Q: What are the target and the starting binder?

A: The target is a bacterial cysteine hydrolase: MEIEKNSALLVIDIQQEDFLLKGLKVDTLYLIGGLTDVCIHYTAVDAHQHDYHLRVVTDAVAGSSEEAHRYALKAIQYLQRDALITVKDVEDE

The starting design is a 90-residue minibinder: SSLREIFLRVRDAIRRVFARVLGVTDIPDEQLDAMIFAGLFGGRKPAELPVPGPDASPEERREARRRLRRYLDRRARESERYFDAFLAAQ

The predicted pose of the binder on its target:
């Protein structure tokens, strides 16, 4: 997997302020950090609805439980087939 | 895996993403810990960390690194407040 399109943003919460990212011509978001099944999932849905390409770095996020983590990742992948990547994928571009 | 092992693996993964994507390799463990803690306990400000593309100028790359540094400093200050509150509640 490659870092696409000259711009991406690591976010923990992009709600009300994500419109600044469009002004910066960001079209791809790499998501790391907070809880997979809470903040990451909500951010992914919101970013998807704003037409961002999602890249959730699955080994750089953690869920409330292993099962909650897996379900959230599956839900995000249902939104965008190519959304799930690993740190190795990031490093190999 | 224990909660500690999961935390350490996630911290390492975040460090590697920052290194690969932003070219920043000198983040102290304490700053990454603070960032993770702030995200878990109430970091509300968005991370606006544009990633320089392949065609980014040297100045654009320096600005991206400066933005990461400011973000980490902000999270460290937020995390210390939340960590103190967490200890007081023990």
């Amino acid at each position: 997997m490659e870092i696409e399109k000259n711009s991406a943003l690591l976010v923990i919460d992009i709600q009300q302020e994500d419109f600044l990212l469009k002004g910066l011509k960001v079209d791809t978001l790499y998501l790391i950090g907070g809880l997979t099944d809470v903040c990451i999932h909500y951010t992914a849905v919101d970013a998807h609805q704003h037409d961002y390409h999602l890249r959730v770095v699955t080994d750089a996020v953690a869920g409330s439980s292993e099962e909650a983590h897996r379900y959230a990742l599956k839900a995000i992948q249902y939104l965008q087939r190519d959304a799930l990547i690993t740190v190795k994928d990031v490093e190999d571009e | 895996s224990s909660l500690r092992e999961i935390f350490l693996r996630v911290r390492d993964a975040i460090r590697r993403v920052f290194a690969r994507v932003l070219g920043v390799t000198d983040i102290p463990d304490e700053q990454l810990d603070a960032m993770i803690f702030a995200g878990l306990f109430g970091g509300r400000k968005p991370a606006e960390l544009p990633v320089p593309g392949p065609d980014a100028s040297p100045e654009e790359r320096r600005e991206a690194r400066r933005r990461l540094r400011r973000y980490l400093d902000r999270r460290a200050r937020e995390s210390e407040r939340y960590f103190d509150a967490f200890l007081a509640a023990q």

Q: Where do they meet?

A: The binder's first helix lies across target Leu10, Ile32, Ala60 and Val87, while a short binder strand and its flanking loops run along target Ser7 to Val11. All structures and outcomes here come from a prediction model, and real binding may differ.

Q: In round one, does Phe18Tyr strengthen the binder's hold?

A: No, predicted binding gets weaker. Phe18, in the first helix, rests against target Leu10 and Ile32, whereas the tyrosine variant cannot be placed reliably. A hydroxyl probably suits this greasy patch poorly.

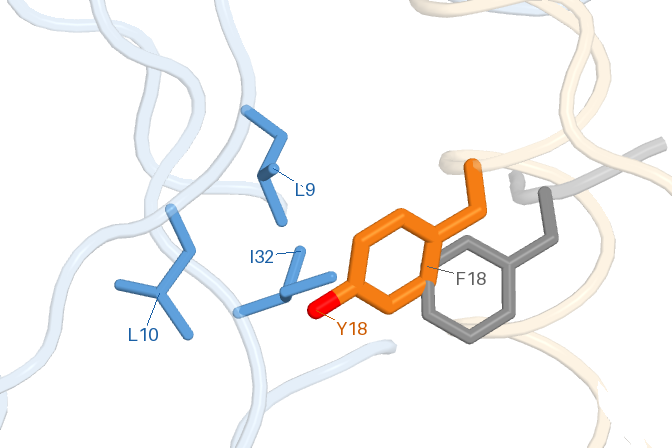
Phe18Tyr near target Leu9, Leu10 and Ile32, with the old side chain gray, the new one orange and target residues blue. Throughout, dashed lines are the polar contacts of just the one model drawn; the discussion ignores those that don't recur across predictions.

Q: Do Arg44Lys and Gly53Asp together reduce affinity?

A: Yes, predicted affinity decreases. These loop residues only graze target Asp13 and Asn6, respectively, yet the variant's position becomes uncertain. Such faint contacts do not explain the loss.

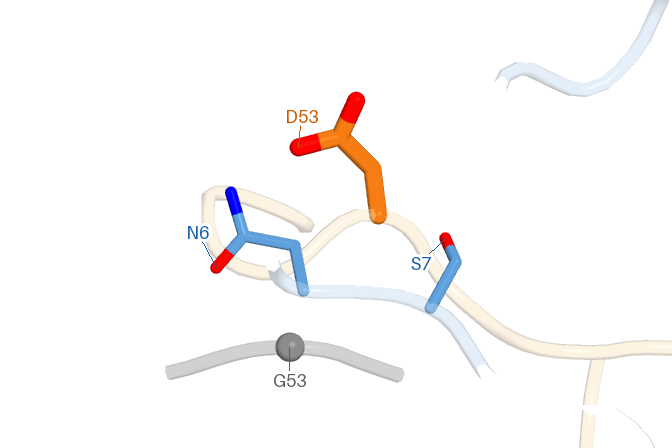
Gly53Asp, overlaid on the earlier pose, near target Asn6 and Ser7.

Q: Does the variant with Leu40Ala and Gly53Asp hold on more tightly?

A: Seemingly not; its modelled grip loosens. Leu40, in the second helix, brushes target Leu35, and again no dependable pose emerges. Gly53Asp is common to both setbacks, so that loop may need glycine's flexibility, but the replacement is not tested alone.

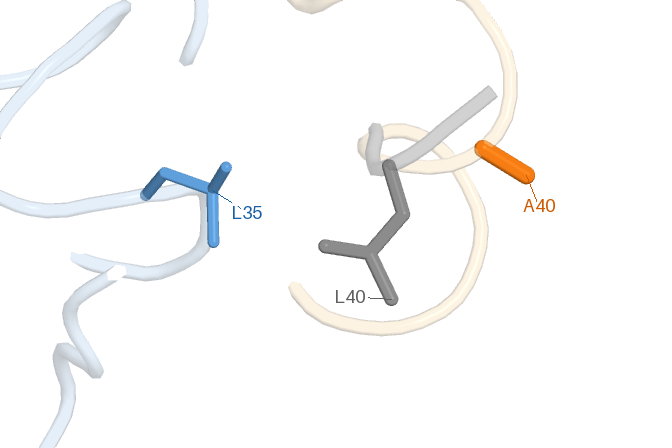
Leu40Ala, overlaid on the earlier pose, near target Leu35.

Q: Do Pro46Gly and Glu48Ala strengthen binding?

A: Yes, in the prediction, and the pair becomes the running best. In the loop, Pro46 leans on target Glu17, while glycine only skims it and Ile12. In the strand, Glu48 hardly reaches target Leu9 and Leu20, while alanine settles against Glu17 and Leu21. The binder shifts, bringing its Ile6 to target Glu66 and its Val10 to target Val61 and Ala62. A freer backbone or one less negative charge could help, but the two effects cannot be separated.

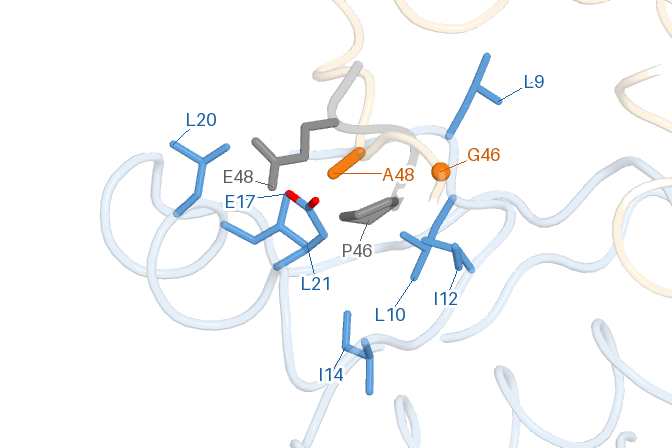
Pro46Gly and Glu48Ala near target Ile12, Glu17, Leu20 and Leu21.

Q: Does Arg44Gln reduce affinity from there?

A: No, predicted affinity seems steady, so the running best stays. Arginine's faint contacts with target Ile12 and Asp13 give way to an equally faint one with Cys39, and binder Val17 leaves target Val87. The positive charge looks dispensable.

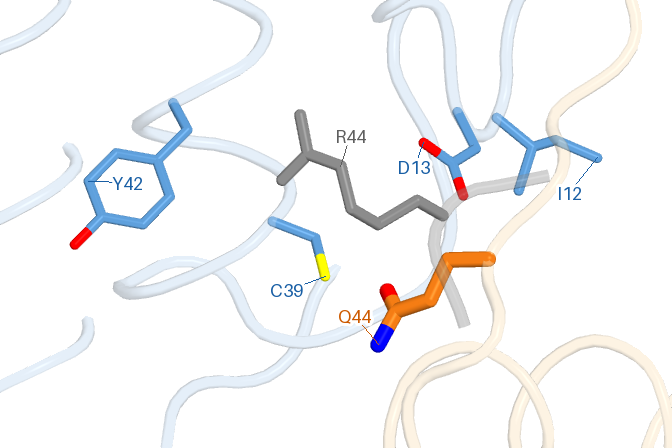
Arg44Gln near target Ile12, Asp13 and Cys39.

Q: Does the Ala13Ile variant hold on more tightly?

A: Seemingly not; its modelled grip loosens sharply. Ala13, in the first helix, sits against target Ala60, and with isoleucine no trustworthy arrangement appears. There is probably too little room for a branched side chain.

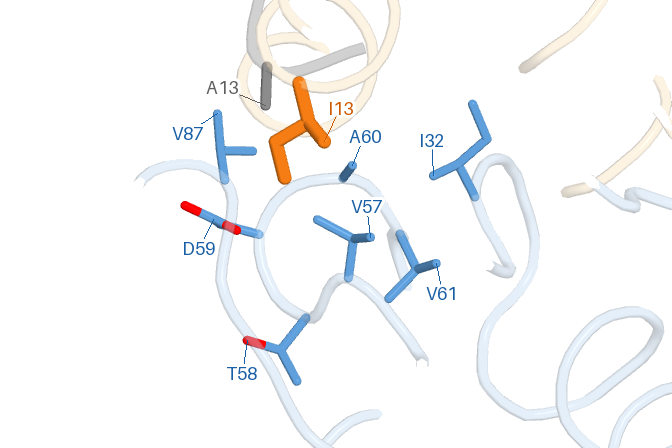
Ala13Ile, overlaid on the earlier pose, near target Asp59, Ala60 and Val87.

Q: Do Met35Gln and Arg44Phe strengthen binding?

A: No, predicted binding stays roughly where it is. Met35, in the second helix, touches target Val11 and Ile32. Glutamine keeps only Val11, while binder Val17 picks up Ile32, perhaps compensating. Phe44 merely grazes target Ile12. Neither replacement is kept.

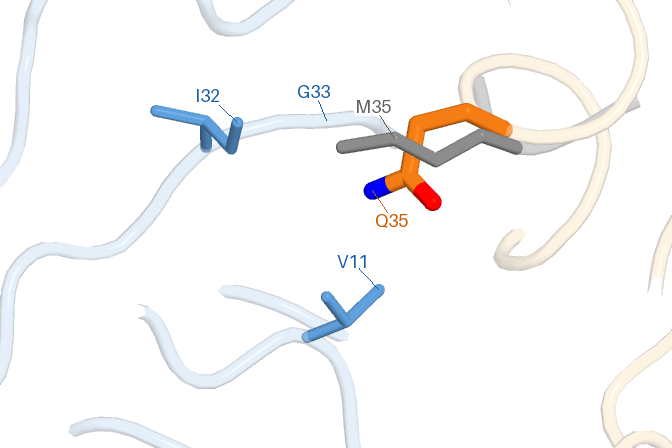
Met35Gln near target Val11 and Ile32.

Q: Does Phe18Asp reduce affinity?

A: Yes, predicted affinity drops. In the running best, the ring lies against target Leu9 and Ile32; with aspartate, the model cannot settle on a placement. Taken with tyrosine, this suggests the position needs a wholly nonpolar side chain.

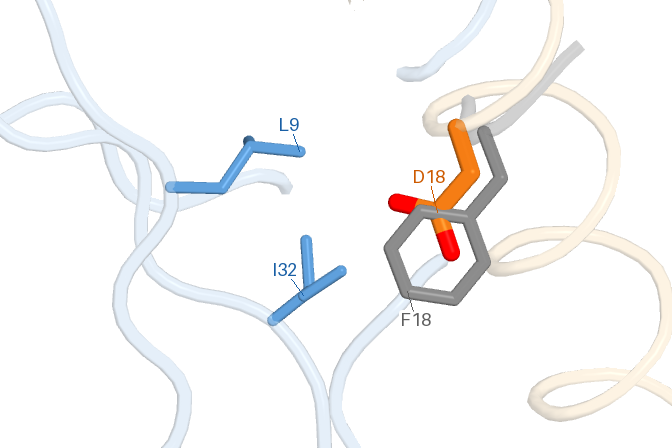
Phe18Asp near target Leu9 and Ile32.

Q: Does the Lys45Pro variant hold on more tightly?

A: Seemingly not; its modelled grip stays similar. Lys45 has no lasting target contact. Proline meets target Gln16, but this loop contact apparently adds little, and lysine stays.

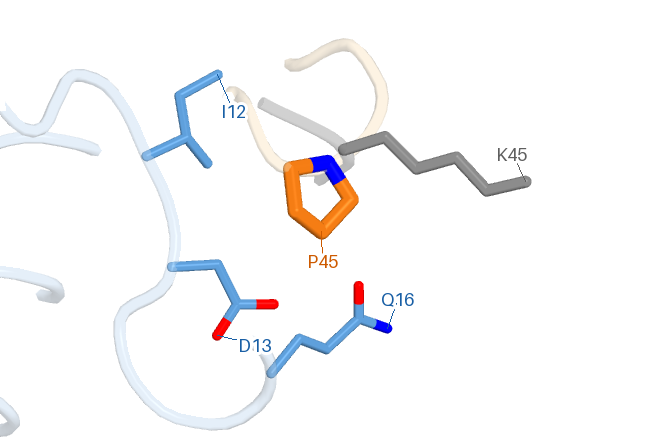
Lys45Pro near target Ile12, Asp13 and Gln16.

Q: Does Val21Ile strengthen the hold?

A: No, predicted binding is about level. Val21, in the first helix, skims target Ile3, Leu9 and Val90. The longer isoleucine makes fuller contact with Tyr30 and Val90, yet brings no clear benefit and is not kept.

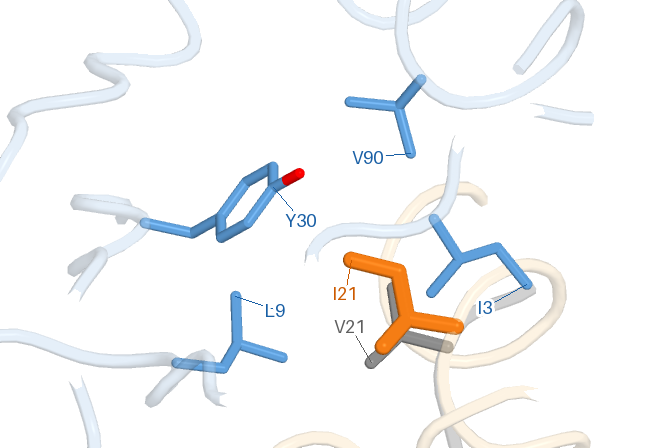
Val21Ile near target Tyr30 and Val90.

Q: Does Ala13Trp reduce affinity?

A: Yes, predicted affinity falls steeply. Alanine's fit against target Ala60 gives way to an unresolved pose. As with isoleucine, extra bulk probably keeps the helix from seating.

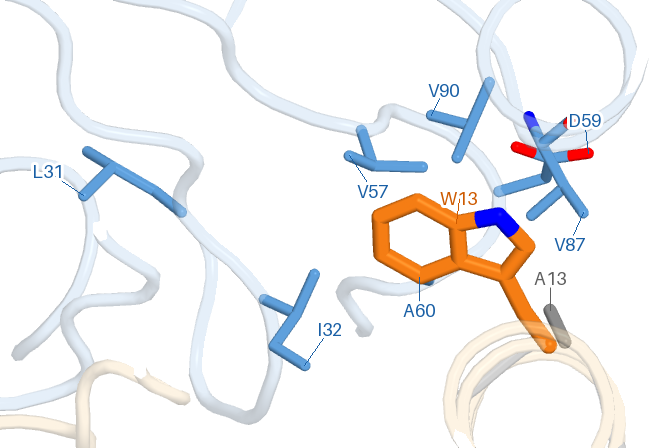
Ala13Trp, overlaid on the earlier pose, near target Ile32, Ala60 and Val87.

Q: Does the Arg44Ile variant hold on more tightly?

A: Seemingly not; its modelled grip is much the same. Isoleucine gives up arginine's light touch on target Ile12 and Asp13. The binder shifts, and its Ile6, Val10 and Val17 lose target Glu66, Val61 and Val87, respectively. Why that costs so little is unclear. Arginine stays.

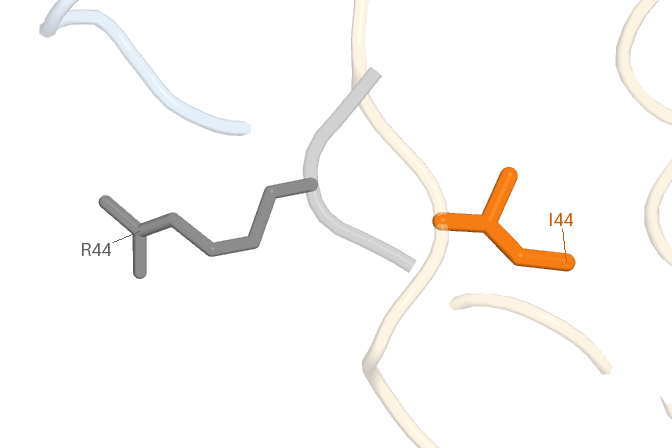
Arg44Ile, with the old binder overlaid on the new pose.

Q: Does Leu22Phe strengthen binding?

A: No, predicted binding hardly moves. Leu22, in the first helix, makes no consistent target contact. Phenylalanine reaches target Leu9, but that nonpolar contact seems insufficient, and the running best stands.

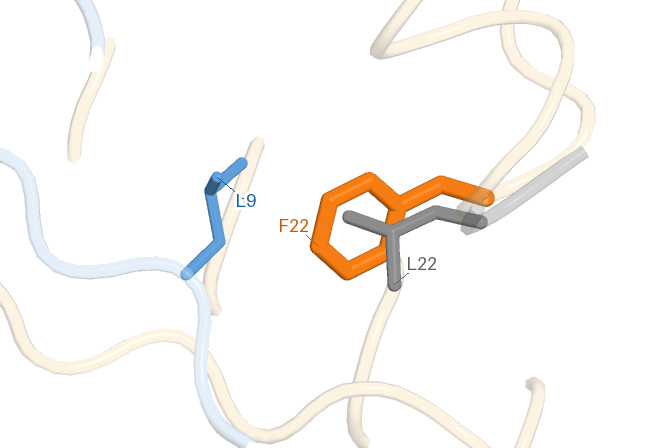
Leu22Phe near target Leu9.

Q: Does Gly46Ser reduce affinity?

A: No, predicted affinity seems unchanged. Glycine brushes target Ile12 and Glu17, while serine nestles against Ile12 and Asp13 and hydrogen-bonds to the Asp13 backbone. That bond may only repay the cost of displacing water. Glycine stays.

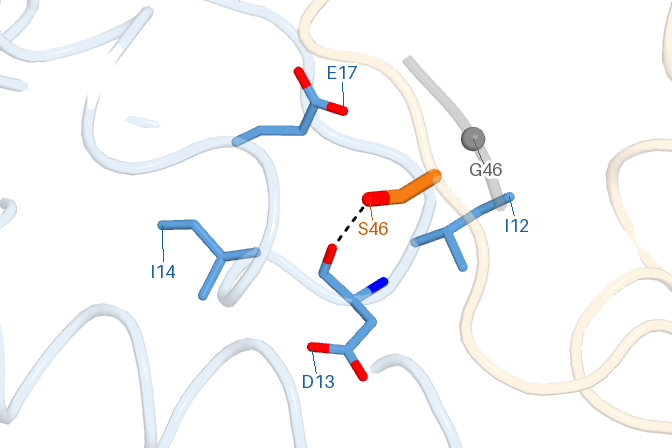
Gly46Ser near target Ile12, Asp13 and Glu17.

Q: Does the Leu22Tyr variant hold on more tightly?

A: Seemingly yes, by a large predicted margin, making it the running best. Where leucine has no stable partner, tyrosine lies against target Leu10. The binder shifts: its Ala13 gains target Asp59 and Val87, and its Val17 gains target Leu10. Meanwhile binder Val10 loses target Val61 and Ala62, and binder Phe18 loses target Leu9. Since phenylalanine brings no such gain, the hydroxyl presumably favors this seating, though no hydrogen bond appears to explain it.

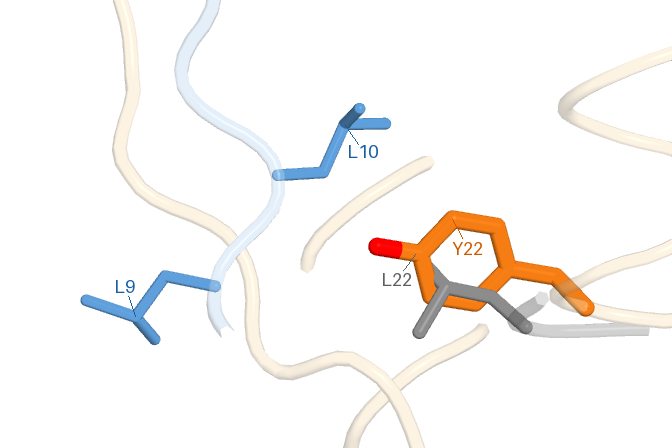
Leu22Tyr near target Leu9 and Leu10.

Q: Does Val10Gln strengthen the hold?

A: Yes, predicted binding strengthens, and this becomes the running best. Val10, in the first helix, simply touches target Ala60. Glutamine keeps that contact and hydrogen-bonds to the backbone of target Gly33 and Ala60, while binder Met35 gains target Ile12. The longer, polar side chain probably satisfies backbone groups that valine cannot.

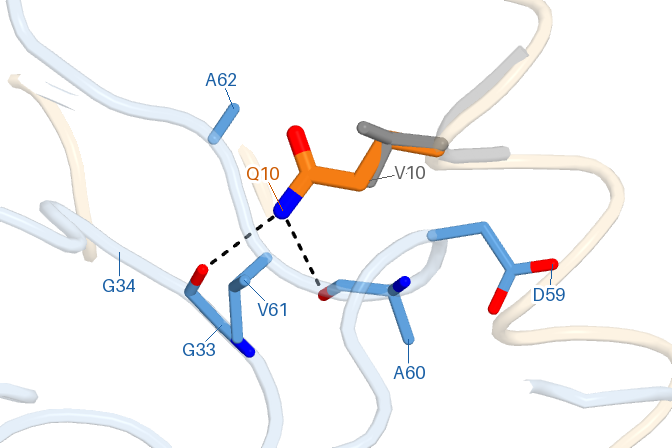
Val10Gln near target Gly33 and Ala60.

Q: Which design is best overall?

A: The one carrying Val10Gln, Leu22Tyr, Pro46Gly and Glu48Ala, which is predicted to bind far better than the start: SSLREIFLRQRDAIRRVFARVYGVTDIPDEQLDAMIFAGLFGGRKGAALPVPGPDASPEERREARRRLRRYLDRRARESERYFDAFLAAQ

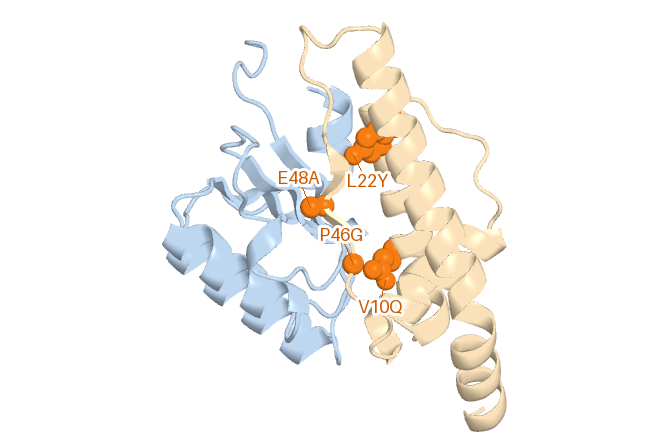
The final complex, with the target pale blue, the binder pale orange and the changed side chains as orange spheres.

Q: What does this target want from a binder?

A: The predictions favor a closely seated first helix. Binder Ile14, Val17, Phe18 and Tyr22 cover the nonpolar patch around target Leu10 and Ile32. Tiny Ala13 fits against target Asp59, Ala60 and Val87, and Gln10 bonds to the target's backbone. Binder Arg16 and Arg75 form salt bridges with target Glu91 and Asp13, respectively, and binder Arg20 bonds to the backbone of target Glu91.

They also favor backbone pairing, with binder Gly46, Ala47, Leu49 and Val51 bonding to target Ile14, Ile12, Leu10 and Ala8, respectively. Small residues at binder positions 46 and 48 suit this stretch, while position 44 tolerates varied chemistry. The predictions argue against bulk at binder position 13, polar groups at 18 and, less certainly, aspartate at 53.